# Minibinder variants against a nuclear transport factor 2 family protein

The target is a nuclear transport factor 2 family protein from Alteromonadales.

Target sequence: MSLTAATQTSLCNQFVDLYARLNRSNITELGSLYDNDVEFIDPLHHISGLNSLTTYFENLYANVKSIQFEIHHQVELSNEAFLYWTMLLEHPKLNRGEPIEVSGHTHLRFAHKIHYHRDYFDSGQMLYQHLPMLGSAIRYINSKVGQ

Starting binder, the first parent sequence: MSEEERKFREKFDSVTEPDEQKFNLFYNVYKNSKDADDFLTIIEGYGDILGAPEEYESIGKKMRELLR

This is the structural model for those sequences.
């Protein structure tokens, strides 16, 4: 395999590549991206260490129908990166099995590997906006504020 | 706030440690579910997507019994 274009593959690009193909059978590949002492933070979780992170991802991917990330913009600096994504999450017991769409972005800090990962997304988009009664109330409140 | 919400909170607090984020999720599922069995099914789905299936199933089963 020629790696001429891939020899310029940054850690940020490796991150994008792994997350695009992540599934229940390759979760251990997280070790290629993350330091053993990584801090992984999102609006709902704070996970310390690669072992805990791997366990978290194993449980998540084993118990949902699918998770798909589309990373559609990235900005890489010397020792940090910012990635903007859409996640489609499917679970048969939620949203009538239809995809739940969550938009967000990730801040990475790294040297050789990632030691800091923080996701920013609206937890209401993930948890509440697909529930009929609550979702309608949220949309109604938002329309009133915008006026 | 409402009597319904207060009664639900009493039940919720009897089966797990106080957690406002979890309470809000469980209460909103309760308001959007058809019955106690539907409630548990949906709670199990949230446990799965939040990476805590055993915890949510445990709390959900206890709540289902109190809601029956």
């Amino acid at each position: 395999m020629s790696l001429t274009a891939a020899t310029q593959t940054s850690l940020c690009n490796q991150f994008v590549d792994l997350y695009a193909r992540l599934n229940r059978s390759n979760i251990t590949e997280l070790g290629s991206l993350y330091d053993n002492d990584v801090e992984f933070i999102d609006p709902l979780h704070h996970i310390s260490g690669l072992n805990s992170l791997t366990t978290y991802f194993e449980n998540l991917y084993a118990n949902v129908k699918s998770i798909q990330f589309e990373i559609h913009h990235q900005v890489e600096l010397s020792n940090e990166a910012f990635l903007y994504w859409t996640m489609l999450l499917e679970h048969p017991k939620l949203n009538r099995g239809e995809p739940i769409e969550v938009s967000g972005h990730t801040h990475l800090r790294f040297a050789h590997k990632i030691h800091y990962h923080r996701d920013y997304f609206d937890s209401g988009q993930m948890l509440y906006q697909h529930l009929p009664m609550l979702g309608s109330a949220i949309r109604y409140i938002n329309s009133k504020v915008g006026q | 706030m409402s009597e319904e919400e207060r009664k639900f909170r009493e039940k919720f607090d009897s089966v797990t440690e106080p957690d406002e984020q979890k309470f809000n999720l469980f209460y909103n599922v309760y308001k959007n579910s058809k019955d106690a069995d539907d409630f548990l099914t949906i709670i199990e789905g949230y446990g799965d997507i939040l990476g805590a299936p055993e915890e949510y199933e445990s709390i959900g089963k206890k709540m289902r019994e109190l809601l029956r």

All structures, and all effects of changes on binding, are computed rather than measured.

1. L25F/Y46R. Binder L25, in helix 2, rests on target Y128 and hydrogen-bonds to it through its backbone. Binder Y46, in helix 3, lies against target L94, L127 and H130, hydrogen-bonding to H130 and the L127 backbone. Carrying L25F/Y46R, the binder is predicted to attach far less firmly. No reliable complex emerges. Arginine may suit the leucine-lined site poorly, but the bulkier phenylalanine could also contribute. The parent sequence stays.

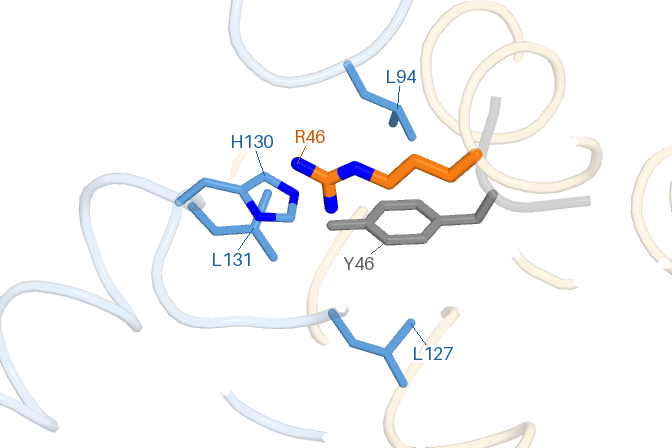
Y46R laid onto the parent's pose beside target L94, L127, H130 and L131, with the old side chain gray, the new one orange and target residues blue. The close-ups each come from a single predicted structure, whose polar contacts are dashed; some don't hold up in repeat predictions, and the text doesn't count them.

2. Y46F/D48S. Binder Y46 hydrogen-bonds to target L127 and H130, while binder D48 sits against target N63 and H91 and hydrogen-bonds to the latter. Under this variant, interaction with the target is expected to be strongly disfavored. The binder cannot be placed with confidence. Removing the tyrosine hydroxyl and shortening the aspartate probably costs polar contacts that position helix 3. Neither change is kept.

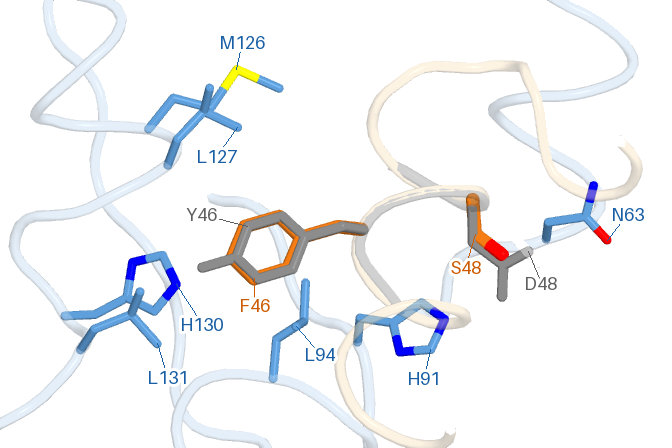
Y46F/D48S laid onto the parent's pose, with target N63, H91, L94, L127 and H130.

3. E44Q/Y46F. Binder E44 forms a salt bridge with target K93, and binder Y46 meets target L94, L127 and H130. The predicted consequence is greatly weakened binding. Q44 makes a hydrogen bond in place of the salt bridge. F46 still touches the leucines but has none of tyrosine's hydrogen bonds, and other contacts with target M126, Y128 and M133 disappear. The missing charge, hydroxyl or both may be responsible, and the variant is dropped.

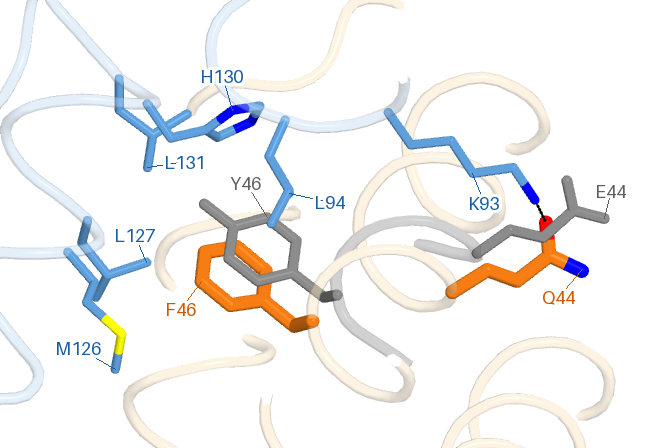
E44Q/Y46F with target K93, L94, M126, L127, H130 and L131.

4. N32D/G45E. Binder N32 touches target L131 and M133 and hydrogen-bonds to the M133 backbone. Binder G45 only grazes target H91, K93 and L94. Within the binding region, N32D/G45E strongly disfavors modelled binding. There is no dependable structure to inspect. Both changes bring negative charge near hydrophobic residues, and glutamate may not fit where glycine sits. The parent sequence is retained.

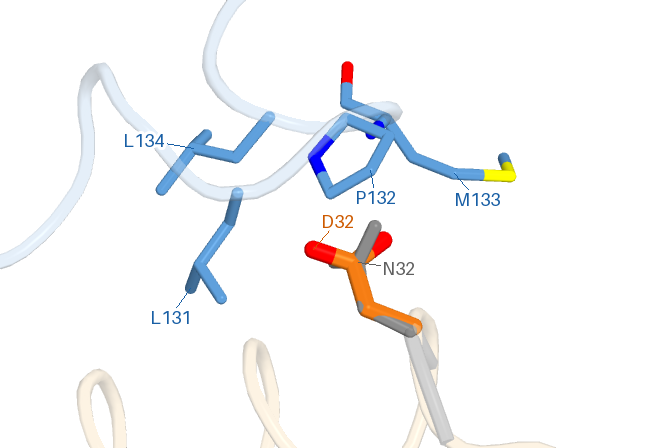
N32D laid onto the parent's pose, with target L131, P132, M133 and L134.

5. N28D/G45T. The binder is altered at N28, which leans on target L134, and at G45, which lightly contacts target H91, K93 and L94. Its predicted grip is thereby greatly loosened. Its position on the target becomes uncertain. A carboxylate beside leucine may be costly to shield from water, and branched threonine may crowd the target loop. Both changes are discarded.

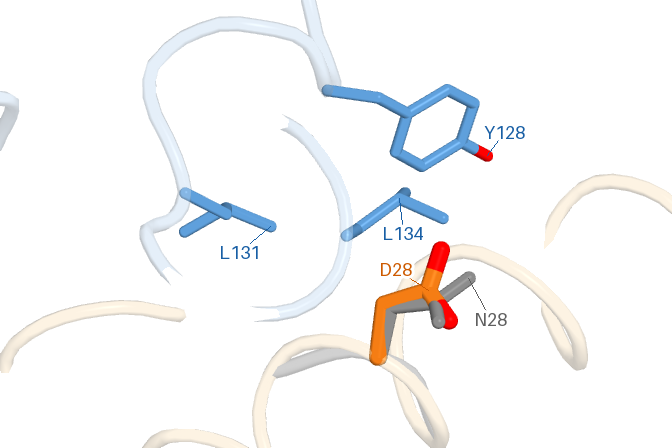
N28D laid onto the parent's pose, with target Y128, L131 and L134.

6. L25I/T41V. Binder L25 contacts target Y128, and binder T41 lies against target K93. If the binder takes on L25I/T41V, its engagement is predicted to be enhanced. I25 keeps the packing and backbone hydrogen bond with Y128 and also reaches target L127. V41 stays on K93, while binder Y46 loses its packing against target H130 but keeps the hydrogen bond. The added hydrophobic contact may explain the gain, though valine could contribute. This variant becomes the parent sequence.

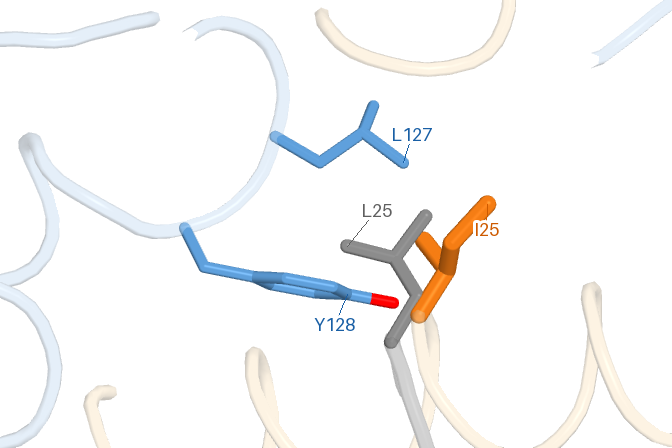
L25I with target L127 and Y128.

7. Q21W/V41Y. Binder Q21, in helix 2, touches target L44, and binder V41 touches target K93. Carrying Q21W/V41Y, the binder is expected to attach more firmly. W21 spans target L44 and L127, and Y41 remains against K93. Elsewhere, binder E5 gains a hydrogen bond to target S136, binder Y27 meets target G135, and binder N28 hydrogen-bonds to the G135 backbone. Binder I25 gives up its packing on target Y128. The broad indole plausibly covers the leucines better than glutamine, although its effect cannot be separated from the tyrosine's. Both changes join the parent sequence.

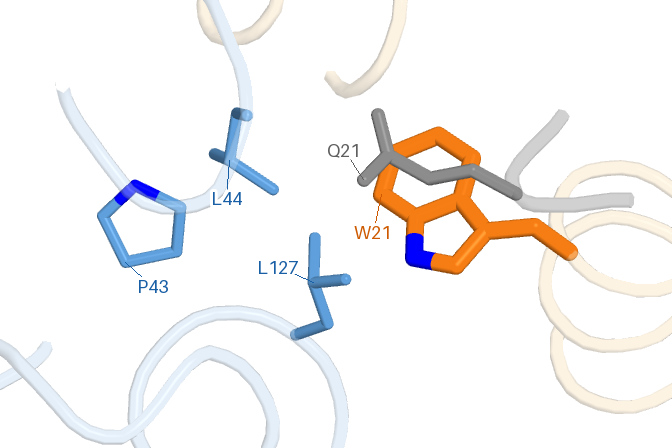
Q21W with target P43, L44 and L127.

8. I42Q/Y46R. Binder I42 skims target K93, L94 and R96, while binder Y46 rests on target L94 and L127 and hydrogen-bonds to H130. Under this variant, the computed interaction is heavily disfavored. Q42 remains peripheral. R46 keeps the leucine contacts and the bond to the L127 backbone but loses H130. Binder N32 gains a backbone hydrogen bond to target R96, but binder K34 also nears that arginine, and binder E5, I25 and Y27 lose contacts. The lost bonds and like-charge repulsion probably outweigh the gain. The parent sequence stands.

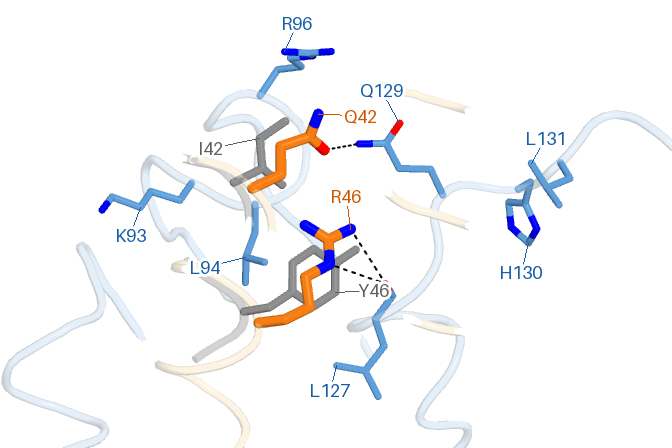
I42Q/Y46R with target K93, L94, R96, L127, Q129 and H130.

9. G45V/Y46F. Binder G45 brushes target H91, K93 and L94, and its neighbor Y46 hydrogen-bonds to target L127 and H130. The expected consequence is much weaker binding. No trustworthy binding arrangement is found. Valine adds bulk where there may be little room, and phenylalanine lacks the hydroxyl, so either could unseat helix 3. Neither is carried forward.

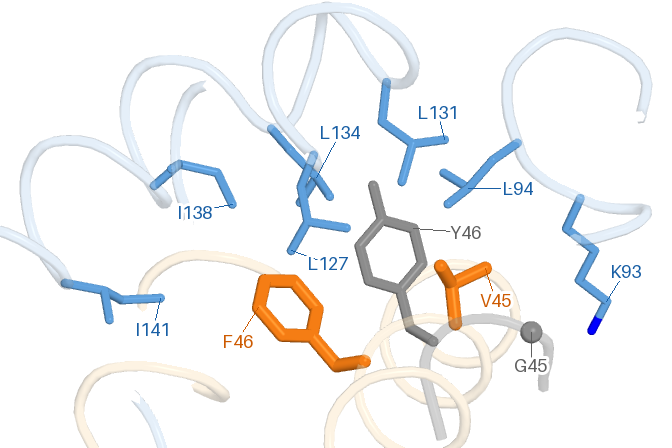
G45V/Y46F with target K93, L94, L127, L131, L134, I138 and I141.

10. E5T/N28Y. Binder E5, in helix 1, hydrogen-bonds to target S136. Binder N28 touches target Y128 and L134 and hydrogen-bonds to the G135 backbone. Within the binding region, E5T/N28Y is predicted to disfavor binding sharply. T5 makes no lasting contact, and Y28 keeps the packing without the hydrogen bond. Binder I25, Y27 and K31 also lose contacts. Threonine is probably too short, and the ring seems unable to replace the amide's bond. The variant is set aside.

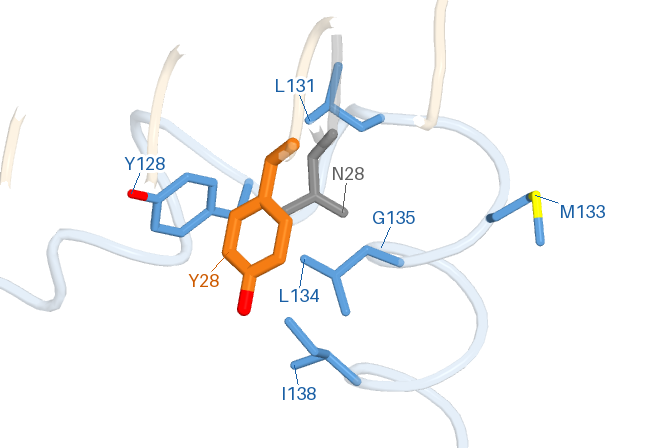
N28Y with target Y128, L131, M133, L134, G135 and I138.

11. K31Q/L50R. The binder is altered at K31, which lies along target M133, L134 and G135, and at L50, which contacts target L44 and L127. Its modelled grip is thereby loosened considerably. Q31 only just reaches M133. R50 keeps L44 and a backbone hydrogen bond to target H45 but leaves L127. Binder W21 also parts from L44, and binder I25 loses its bond to target Y128. Charge may disrupt this hydrophobic cluster, with the shorter glutamine adding to the loss. The parent sequence is unchanged.

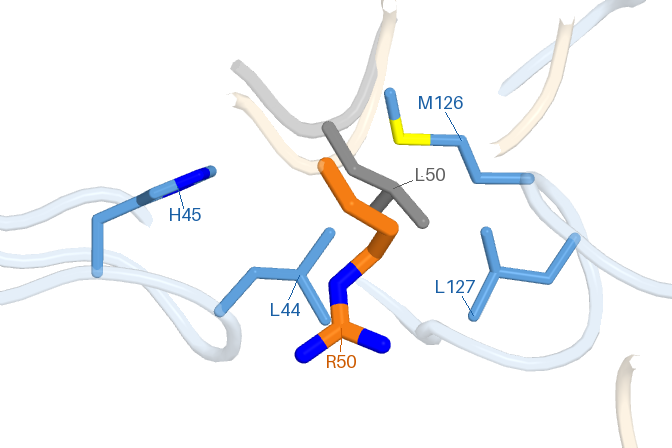
L50R with target L44, H45, M126 and L127.

12. D38N/D48N. Binder D38 forms a salt bridge with target R96, and binder D48 contacts target N63 and H91. If the binder takes on D38N/D48N, its engagement is expected to be severely impaired. N38 has no stable partner. N48 retains N63 and the H91 hydrogen bond and adds a bond to the backbone of target N59. Binder I49 gains target Y56 and L60, while binder K31 loses target L134. Despite the added contacts, one or both negative charges appear to matter. The aspartates stay.

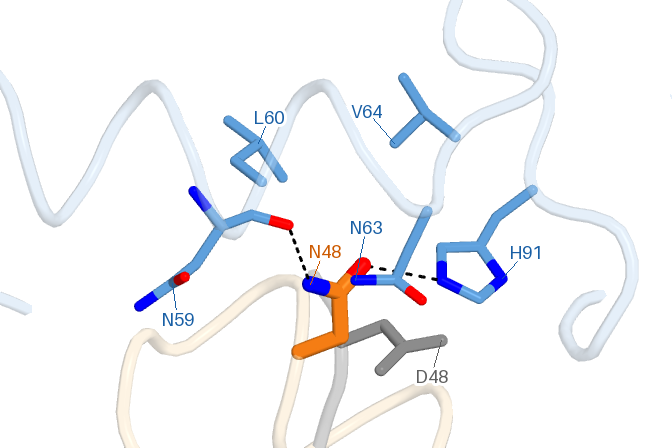
D48N with target N59, L60, N63, V64 and H91.

13. K31R/I42L. Binder K31 runs along target M133, L134 and G135, and binder I42 is at the fringe of target K93, L94 and R96. Carrying K31R/I42L, the binder is predicted to attach less firmly. R31 merely grazes target M133 and A137, L42 stays marginal, and binder E5, Y27 and N28 lose contacts. Arginine preserves the charge, so lysine's slender shape may be what suits this loop, though I42L could share responsibility. Neither change is adopted.

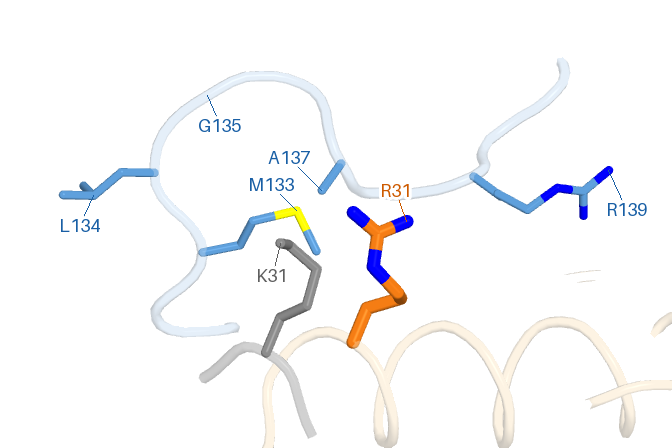
K31R with target M133, L134, G135, A137 and R139.

14. D48S/L50E. Binder D48 hydrogen-bonds to target H91, and binder L50 sits against target L44 and L127. Under this variant, the predicted interaction is strongly disfavored. The complex is too uncertain to assign contacts. Glutamate, like arginine before it, puts charge among leucines, suggesting that neither sign suits position 50. Serine may also fall short of H91. The parent sequence remains.

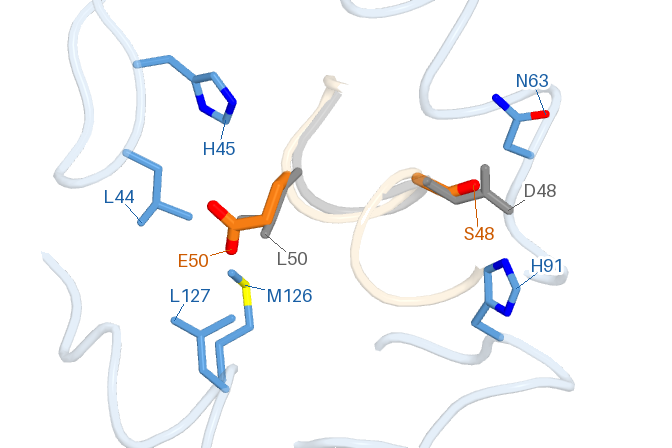
D48S/L50E laid onto the parent's pose, with target L44, H45, N63, H91, M126 and L127.

15. K31R/I49S. Binder K31 contacts target M133 through G135, and binder I49 nestles among target L89, H91, L94 and M126. The computed consequence is greatly weakened binding. The binder finds no convincing placement. The drop exceeds that of K31R/I42L, which points toward I49S: small, polar serine probably leaves a mostly hydrophobic pocket unfilled. The variant is not kept.

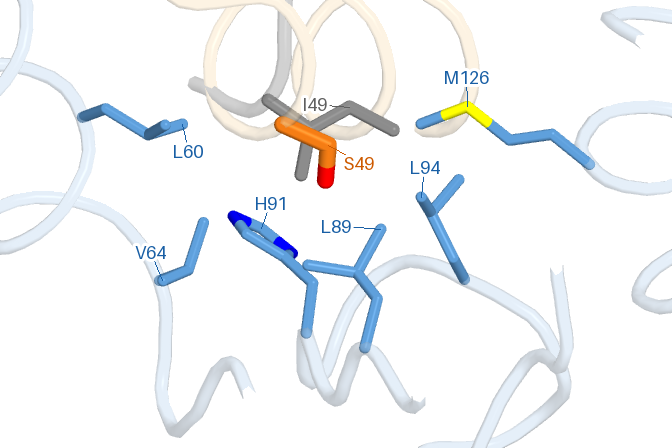
I49S with target L60, V64, L89, H91, L94 and M126.

16. E5D/K31P. Binder E5 hydrogen-bonds to the side chain and backbone of target S136, and binder K31 lies against the preceding target loop. Within the binding region, E5D/K31P is expected to disfavor binding strongly. No reliable bound structure results. Proline lacks a backbone amide hydrogen and probably distorts helix 2, while aspartate may be too short to reach S136. Both changes are dropped.

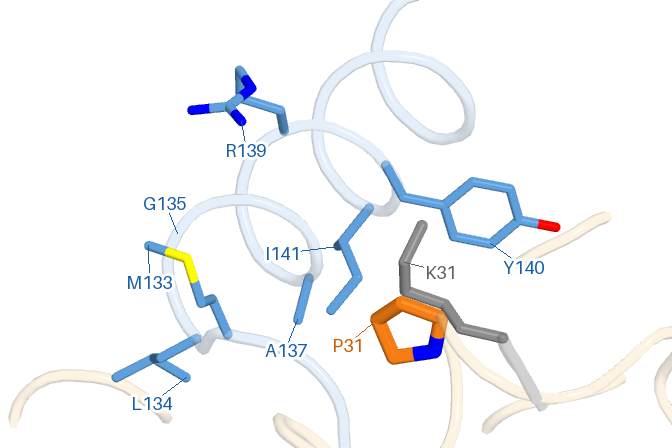
K31P with target M133, L134, G135, A137, R139, Y140 and I141.

The best design overall comes from variant 7. It differs from the starting binder by Q21W/L25I/T41Y and is predicted to bind far better, with a confidently modelled interface.

Final sequence: MSEEERKFREKFDSVTEPDEWKFNIFYNVYKNSKDADDFLYIIEGYGDILGAPEEYESIGKKMRELLR

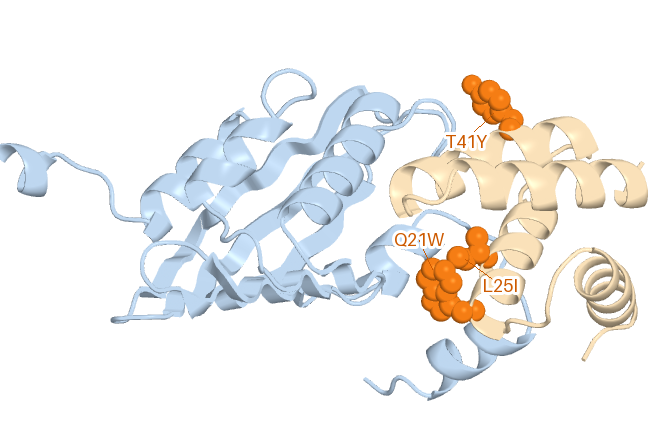
The whole final complex, with the target pale blue, the binder pale orange and the Q21W/L25I/T41Y side chains as orange spheres.

The predictions favor a hydrophobic center built from binder helices 2 and 3. Aromatic W21 and aliphatic I25 and L50 together cover target L44 and L127, while binder I49 fits among target L89, H91, L94 and M126. Tyrosine suits binder position 46, offering a ring to target L94 and L127 and hydrogen bonds to H130 and the L127 backbone.

Around this center, the predictions favor acidic binder residues at 38, 44 and 48, facing target R96, K93 and H91 respectively, with binder Y41 also against K93. The target stretch from M133 to S136 is met by hydrogen bonds from binder E5, N28 and N32 and by packing from binder Y27 and K31.

Because every variant pairs two changes, preferences at single positions are inferences. With that limit, the predictions argue against charge at binder position 50, a small polar residue at 49, replacing Y46, enlarging G45 and neutralizing the acidic residues. They also discourage a shorter side chain at 5, aspartate at 28 or 32, and exchanging lysine at 31 for glutamine, arginine or helix-breaking proline.